Scientist: An arginine that hydrogen-bonds to the nanobody's CDR3 backbone marks this site on a bacterial EndoU nuclease domain-containing protein from Pseudomonadaceae.

The target is: MASLFSPGRGAGSKPSESGAKTTGKDYVDILSPDAKQHILYGDKPGSGGHMWPGQPGKTVFPQSWSADKIVHEVGDIATSPSTKWYAQTGTGGIYTGKGDPAKWVAYEVRDGVRMRVVYQPATGKVITAFPDNAPIPPYKPIK

The starting nanobody is: EVQLVESGGGVVQPGGSLRLSCVASRINVRSRAMAWYRQTPGNQRDWLATIYPSNRKKYADSVKGRFTVSRDNAKNTVYLQMNSLRPEDTALYYCRDGIFDYWGQGTLVTVSS

Structure prediction before any mutation:
């Protein structure tokens, strides 16, 4: 699998700035089939699977949220220019100082559900998303 | 699969110390932010400390100066050294992954005379 990135840029691009398109409601440019599988249905015991009825120990989206609703909200959060991103790792670039791919996080409320979305600028892809009401550590804002 | 297993909780007198451990499997603690939280019955979880891959550390004001987060990458383990413990530190303590919705089951700390 080839990784896409822009040589010559020092900082990572937000999904809304990276040329990712919201073509169709399935958000194929930013949400891979594997990410959708993880978020909705899980990929192993205790890992992902946030669509109702969920997995033990995992947060779960409301029963009224279909798979299409969940994918839409995750994709819309990720591609919206108004979404504020925070460096979960790194200081705003696409890699950490140790050379690992950076992870950025956003929190947005949609229809009463506070959602956490984790994005990897090095690949231009969402890694995961789920309902999350835990207090948020003081992450550094991405400019 | 992915597991975070906390240990090191126990009963301690005020002013005492404990070191909590969080052993991770199937994820590398060195490549992501890892955090400690605690929870008392009937309340939401409180964030306490985060350690980043850079080894930078952040603390909640309530524990700054008393608690220290650290990590041993070879053992894939995150620690919380808790000093000068107070009765209000009595809680269930959790380790959390910074990327996914992974929590440990928690380890209980009781501070009482």
């Amino acid at each position: 699998m080839a990784s896409l990135f822009s040589p010559g840029r020092g900082a990572g691009s937000k999904p809304s700035e990276s040329g990712a398109k919201t073509t169709g409601k399935d958000y194929v440019d930013i949400l891979s089939p594997d990410a959708k599988q993880h978020i909705l249905y899980g990929d192993k015991p205790g890992s992902g699977g946030h669509m109702w009825p969920g997995q033990p120990g995992k947060t779960v989206f409301p029963q009224s949220w279909s798979a299409d609703k969940i994918v839409h909200e995750v994709g819309d959060i990720a591609t919206s220019p108004s979404t504020k991103w925070y460096a979960q790792t790194g200081t705003g670039g696409i890699y950490t100082g140790k050379g690992d791919p950076a992870k950025w996080v956003a929190y947005e409320v949609r229809d009463g559900v506070r959602m956490r979305v984790v994005y990897q600028p090095a690949t231009g892809k969402v890694i995961t998303a789920f309902p999350d009401n835990a207090p948020i550590p003081p992450y550094k804002p991405i400019k | 699969e992915v597991q975070l297993v906390e240990s090191g909780g126990g009963v301690v007198q005020p002013g005492g110390s404990l070191r909590l451990s969080c052993v991770a499997s199937r994820i590398n603690v060195r490549s992501r932010a890892m955090a400690w939280y605690r929870q008392t019955p009937g309340n939401q979880r409180d964030w306490l400390a985060t350690i980043y891959p850079s080894n930078r550390k952040k603390y909640a004001d309530s524990v700054k100066g008393r608690f220290t987060v650290s990590r041993d990458n070879a053992k894939n383990t995150v620690y919380l050294q808790m000093n000068s413990l107070r009765p209000e530190d009595t809680a269930l303590y959790y380790c959390r992954d910074g990327i996914f919705d992974y929590w440990g089951q928690g380890t209980l700390v009781t501070v009482s005379s």

How do they meet?

Colleague: Every structure and binding change here comes from computer prediction rather than experiment. With each chain numbered sequentially, that arginine is target Arg116. Nearby, binder Arg96 forms a salt bridge with target Asp132, while framework Tyr37 and Trp47 lie against target prolines.

Scientist: What does P53D/F100I do?

Colleague: Predicted binding is improved, making this candidate the running best. In CDR2, Asp53 keeps proline's contact with target Thr89 and adds hydrogen bonds to the target's Gly90 backbone and, through its own backbone, Lys98. In CDR3, Ile100 gives up phenylalanine's packing against target His38, Ile127 and Thr128. Neither mutation is isolated.

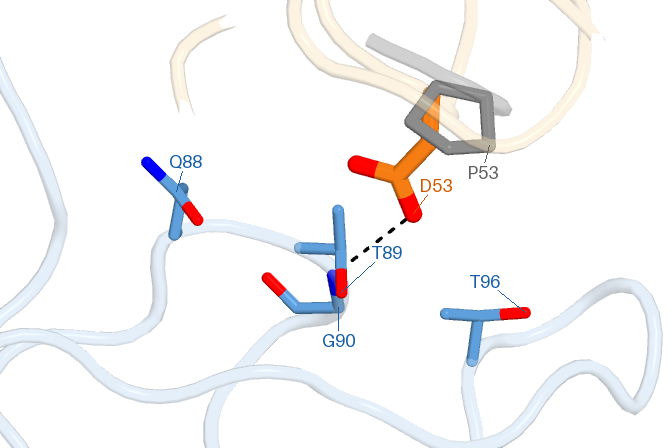
P53D near target Thr89 and Gly90, with the old side chain gray, the new one orange and target residues blue. In every panel, a dashed line is a polar contact in that particular model; some don't hold up in repeat predictions, and the text doesn't count them.

Scientist: And G98K, in CDR3?

Colleague: Predicted binding is greatly reduced. Binder Gly98 hydrogen-bonds through its backbone to target Gln88 and Arg116, but with lysine the nanobody cannot be placed reliably. A long, positive side chain may fit poorly beside that arginine.

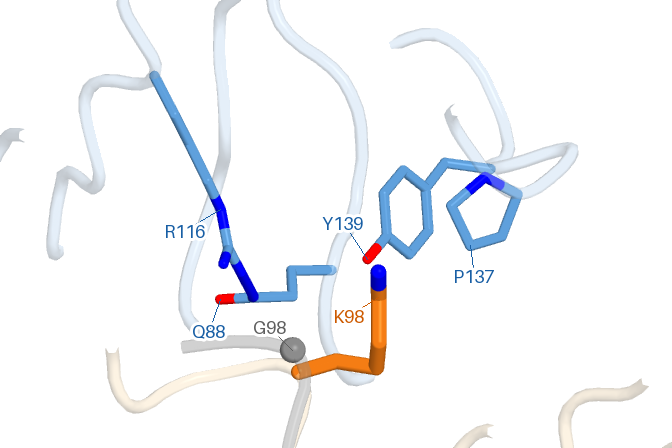
G98K near target Gln88 and Arg116.

Scientist: How does D53S/K58G fare in CDR2?

Colleague: It sharply reduces predicted binding, leaving no dependable arrangement. Serine removes the charge near target Gly90, and glycine removes the side chain resting on target Pro138. Either could be responsible.

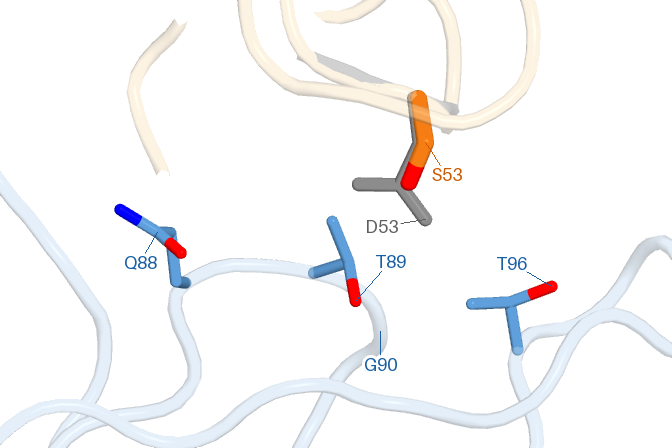
D53S near target Thr89 and Gly90, with the variant laid onto the earlier pose.

Scientist: What about D53N alone?

Colleague: Predicted binding is greatly reduced, and the complex becomes uncertain. Asparagine is about aspartate's size but neutral, so negative charge may help near target Lys98. The starting proline is neutral too, however, so charge cannot explain everything.

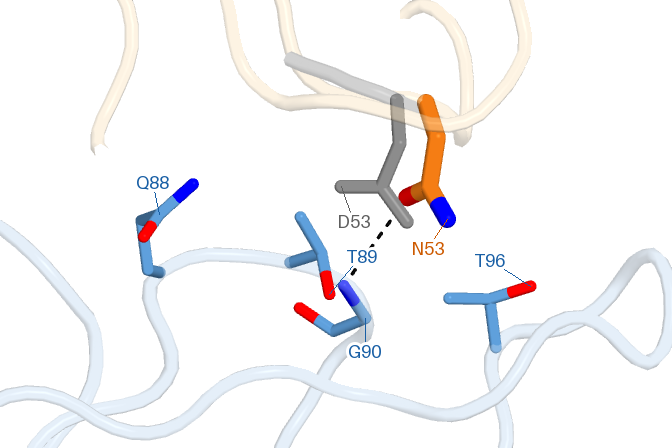
D53N near target Thr89, Gly90 and Thr96.

Scientist: What happens with S31N/R32D/D101S?

Colleague: This improves predicted binding, and all three mutations carry forward. In CDR1, Ser31 and Arg32 only graze the target, whereas Asn31's backbone hydrogen-bonds to target Lys103 and Asp32 bonds to target Gln88. In CDR3, Ser101 trades aspartate's bonds to target Thr59 for one to target His50. An acidic residue plausibly suits the neighborhood of Lys103, though the contributions cannot be separated.

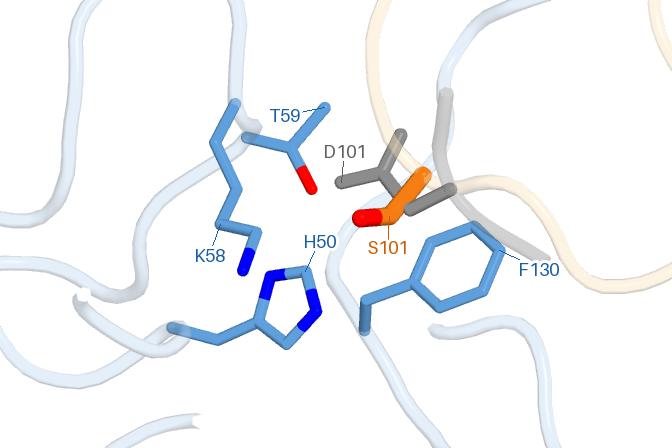
D101S near target His50, Thr59 and Phe130.

Scientist: How does G98S compare?

Colleague: Predicted binding is reduced. Serine keeps glycine's backbone bonds, touches target Gln88 and bonds to target Lys103, but binder Asn31 and Asp32 lose their bonds to those residues. Even a small side chain seems to compete with CDR1.

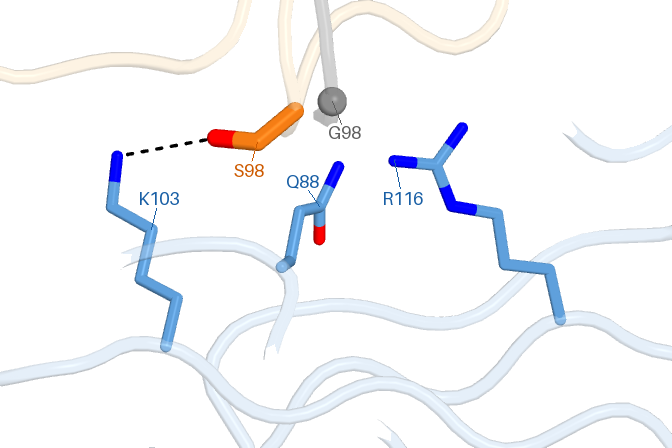
G98S near target Gln88, Lys103 and Arg116.

Scientist: And A33T/I100W/Y102F?

Colleague: The combination reduces predicted binding. Binder Thr33 bonds to the backbone of target Gln88, which alanine only brushes. Trp100 reaches target His38, Ile127 and Thr128, and Phe102 meets target Gly46 instead of Gly57 and Lys58. Binder Asn31 and Asp32 again lose their bonds, perhaps outweighing the added packing.

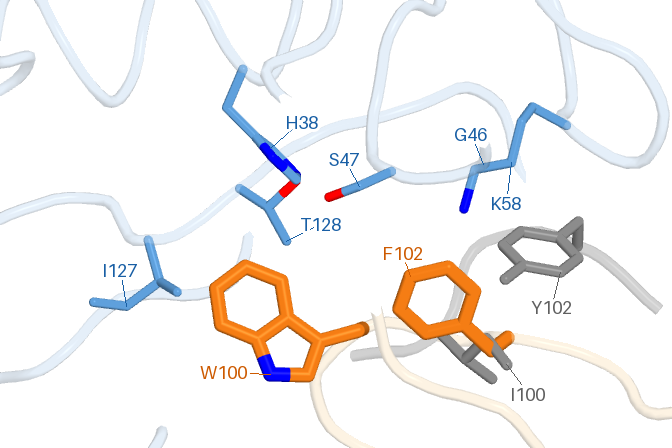
Y102F and I100W near target His38, Gly46 and Ile127, with the old binder laid onto the new pose.

Scientist: What does A33L/R96Y give?

Colleague: Greatly reduced predicted binding, with no trustworthy placement. Tyrosine cannot replace binder Arg96's salt bridge to target Asp132, and leucine may crowd the space beside target Gln88.

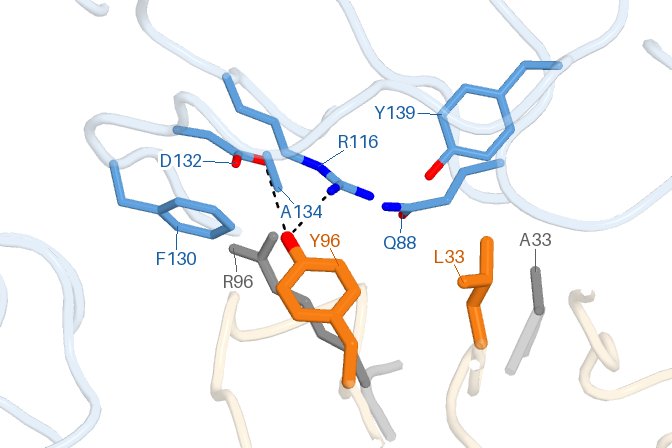
R96Y and A33L near target Gln88, Arg116 and Asp132.

Scientist: And R96N/S101I, both in CDR3?

Colleague: Here too, predicted binding is greatly reduced. Asn96 makes no lasting contact in place of the salt bridge, while Ile101 swaps serine's hydrogen bond to target His50 for nonpolar contact. Bonds to target Gln88 and Lys103 also disappear, suggesting a wider disturbance.

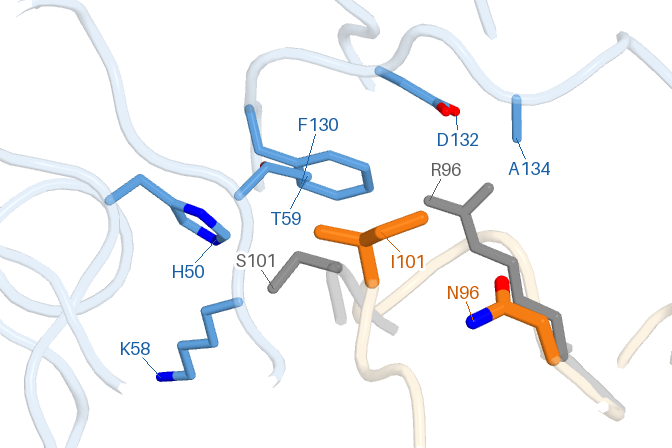
S101I and R96N near target His50, Phe130 and Asp132.

Scientist: How about R26Y/Y52M/G98W?

Colleague: Predicted binding is sharply reduced, and no reliable complex emerges. The mutations remove a positive charge near target Lys44, replace the tyrosine bonded to target Pro138's backbone, and add bulk beside target Arg116. Crowding would fit the earlier Gly98 replacements, but remains an inference.

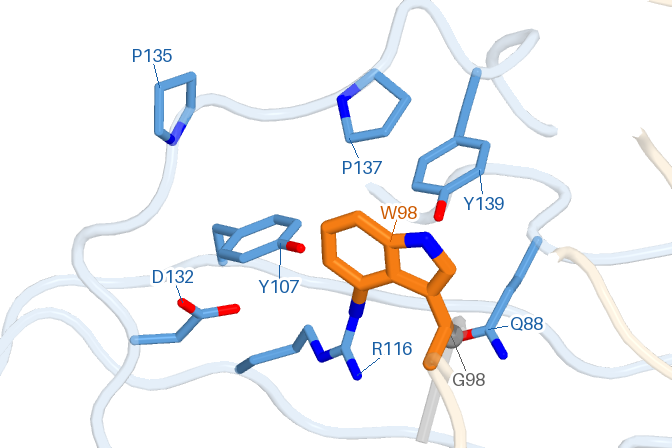
G98W near target Gln88, Arg116 and Tyr139.

Scientist: What comes of R96G/Y102G?

Colleague: Predicted binding is reduced. The bridge to target Asp132 goes, as does most of tyrosine's packing against target Gly57 and Lys58. Framework Tyr37 also loses its bond to target Pro135. Two glycines may leave CDR3 too flexible.

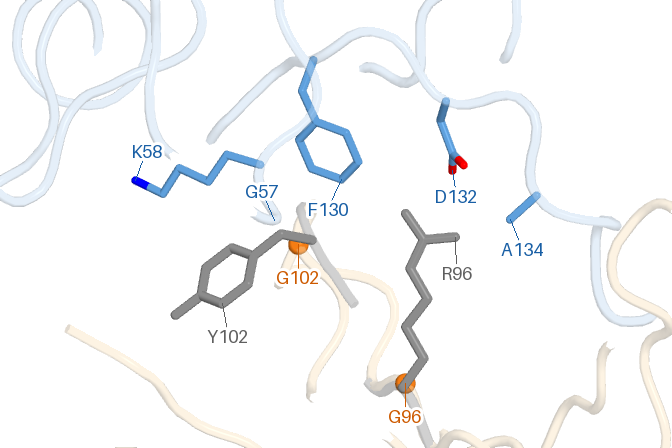
Y102G and R96G near target Gly57, Lys58 and Asp132.

Scientist: And R30K/R96V?

Colleague: That pair reduces predicted binding. In CDR1, Lys30 keeps the backbone bond to target Lys98 but loses arginine's salt bridge to target Asp100. Val96 cannot pair with target Asp132, so either lost attraction could matter.

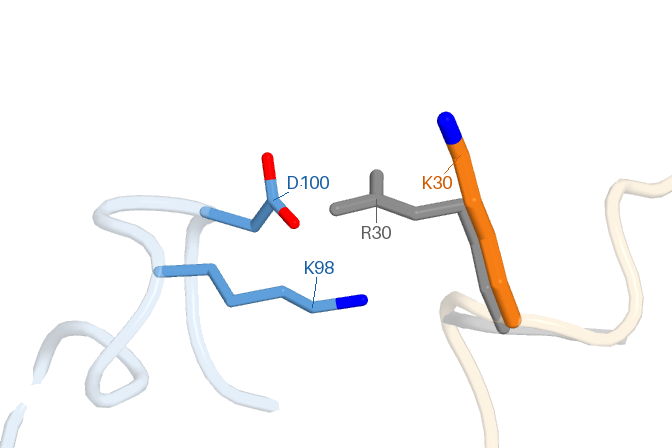
R30K near target Lys98 and Asp100.

Scientist: What does Y102W do?

Colleague: Predicted binding is essentially unchanged, so tyrosine stays. Both rings lie against target Gly57 and Lys58, and the larger one apparently adds little.

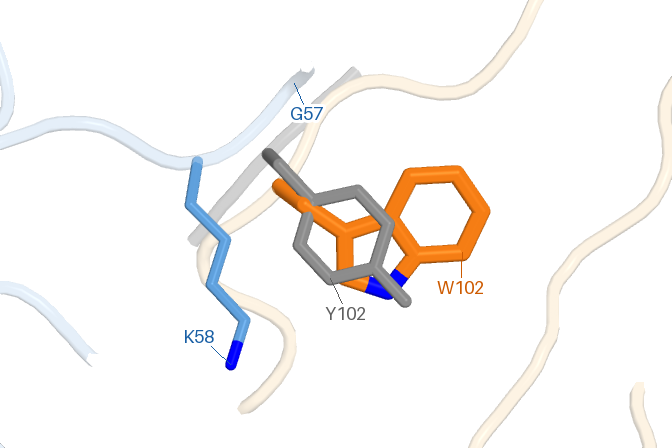
Y102W near target Gly57 and Lys58.

Scientist: How does Y52S/D53E/I100V fare?

Colleague: Its predicted binding is reduced. Ser52 loses tyrosine's contacts with target Pro138 and Tyr139, probably because it is too short. Glu53 keeps the charge and the bond to target Gly90, but loses the backbone bond to target Lys98. Val100, like isoleucine, only skims target Phe130.

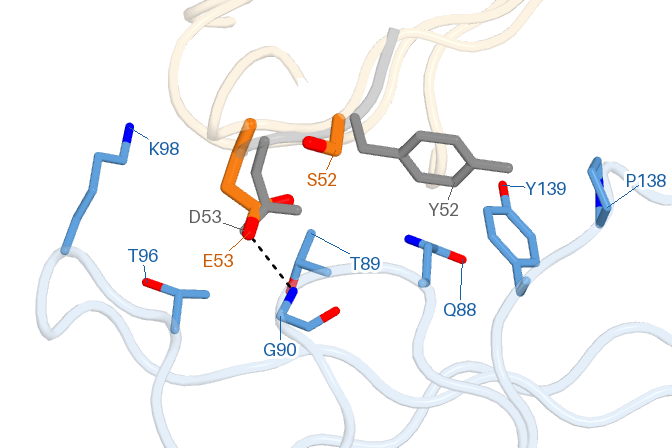
D53E and Y52S near target Gly90, Lys98, Pro138 and Tyr139.

Scientist: And A33Y/A35S/Y102R?

Colleague: Predicted binding is reduced. Unlike alanine, binder Tyr33 fits closely against target Gln88, Pro137 and Tyr139 and bonds to Arg116 and Tyr139, while binder Tyr52 loses its Tyr139 contact. Binder Ser35 and Arg102 keep their predecessors' contacts. These changes do not clearly explain the result.

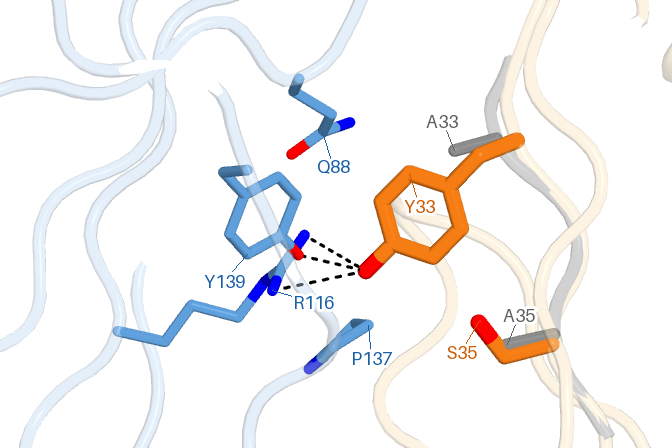
A33Y and A35S near target Arg116, Pro137 and Tyr139.

Scientist: What about I99N, in CDR3?

Colleague: Predicted binding is improved, and this becomes the running best. Isoleucine's packing against target Lys103 gives way to asparagine's hydrogen bond with target Gln88, and binder Ser101 gains bonds to target Thr59. An amide seems to suit this polar patch, even though binder Asn31 and Gly98 lose their respective bonds to target Lys103 and Gln88.

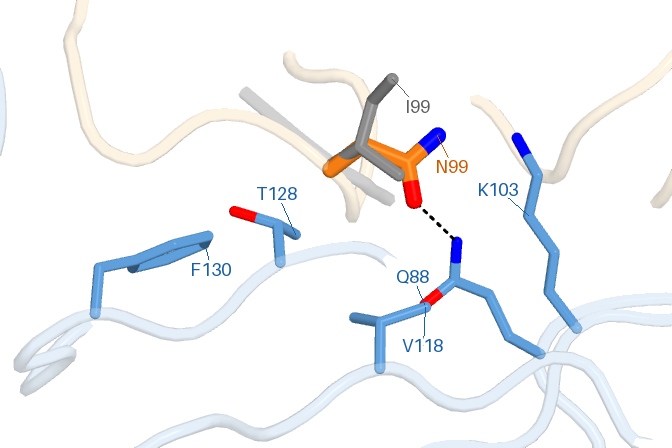
I99N near target Gln88 and Lys103.

Scientist: How does R30E/Y52L compare?

Colleague: It reduces predicted binding. Glu30 keeps the backbone bond to target Lys98 and removes a like-charge pairing there. Leu52 touches target Tyr139 but lacks tyrosine's bond to target Pro138, and binder Ser101 loses a bond to target Thr59. Those losses may outweigh the electrostatic relief.

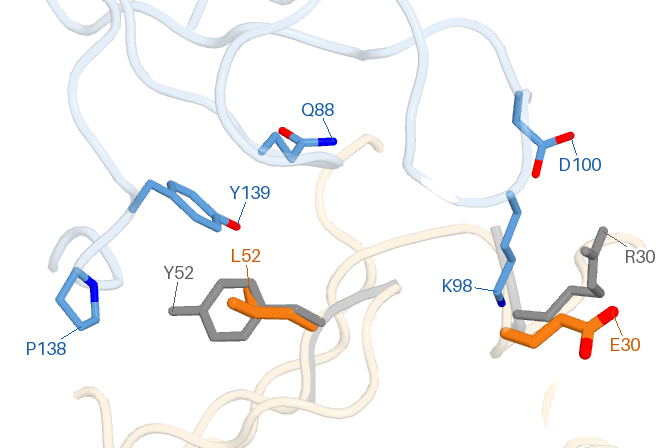
Y52L and R30E near target Lys98, Asp100, Pro138 and Tyr139.

Scientist: And Y52R/G98V/I100A?

Colleague: Predicted binding is greatly reduced, with no credible placement. The tyrosine bonded to target Pro138 is gone, and branched valine may hinder the backbone's approach to target Arg116. Alanine replaces a residue that hardly meets the target, though its role is not isolated.

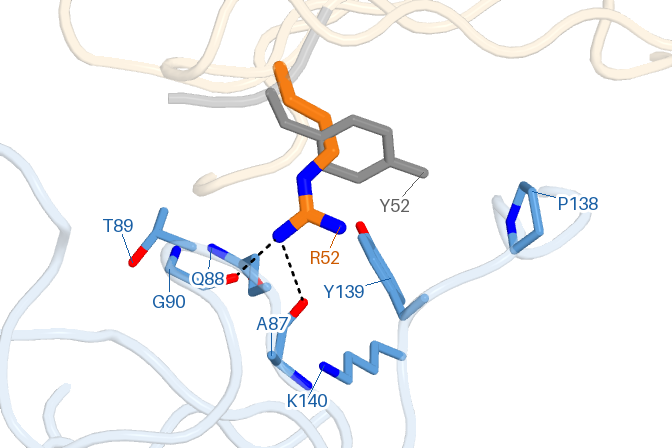
Y52R near target Gln88, Pro138 and Tyr139.

Scientist: Which candidate is best overall?

Colleague: The one carrying S31N/R32D/P53D/I99N/F100I/D101S. Its predicted binding is greatly improved over the start, and its interface is modelled with confidence.

Its sequence is: EVQLVESGGGVVQPGGSLRLSCVASRINVRNDAMAWYRQTPGNQRDWLATIYDSNRKKYADSVKGRFTVSRDNAKNTVYLQMNSLRPEDTALYYCRDGNISYWGQGTLVTVSS

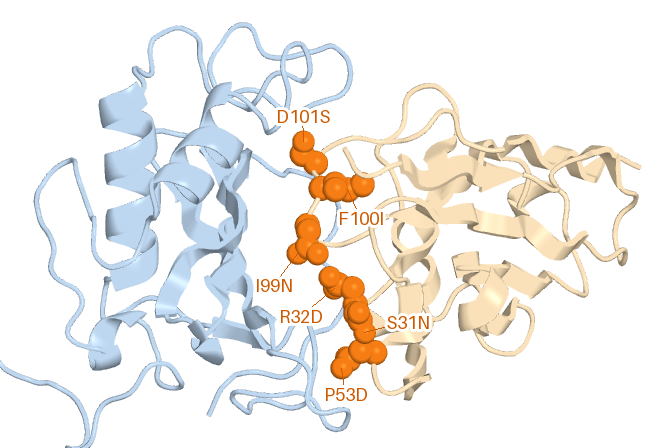
The whole final complex, with the target pale blue, the binder pale orange and side chains that differ from the start as orange spheres.

Scientist: So what does this target want from a binder?

Colleague: The predictions favor glycine at binder position 98 beside target Arg116, aspartate at 53 beside target Gly90, and asparagine at 99 for target Gln88. Single mutations support each choice. Combined mutations suggest keeping Arg96 for target Asp132, Tyr52 for target Pro138, Asp32 for target Gln88 and Lys103, and a small polar Ser101 for target Thr59. Tyrosine or tryptophan serves at binder position 102, while the unmutated framework aromatics cover the target's prolines.

The predictions disfavor a side chain at binder position 98, swapping Asp53 for its amide, and combinations that remove Arg96 or Tyr52. Candidates with extra bulk at 33 or 100 also fare worse, even where they add contacts.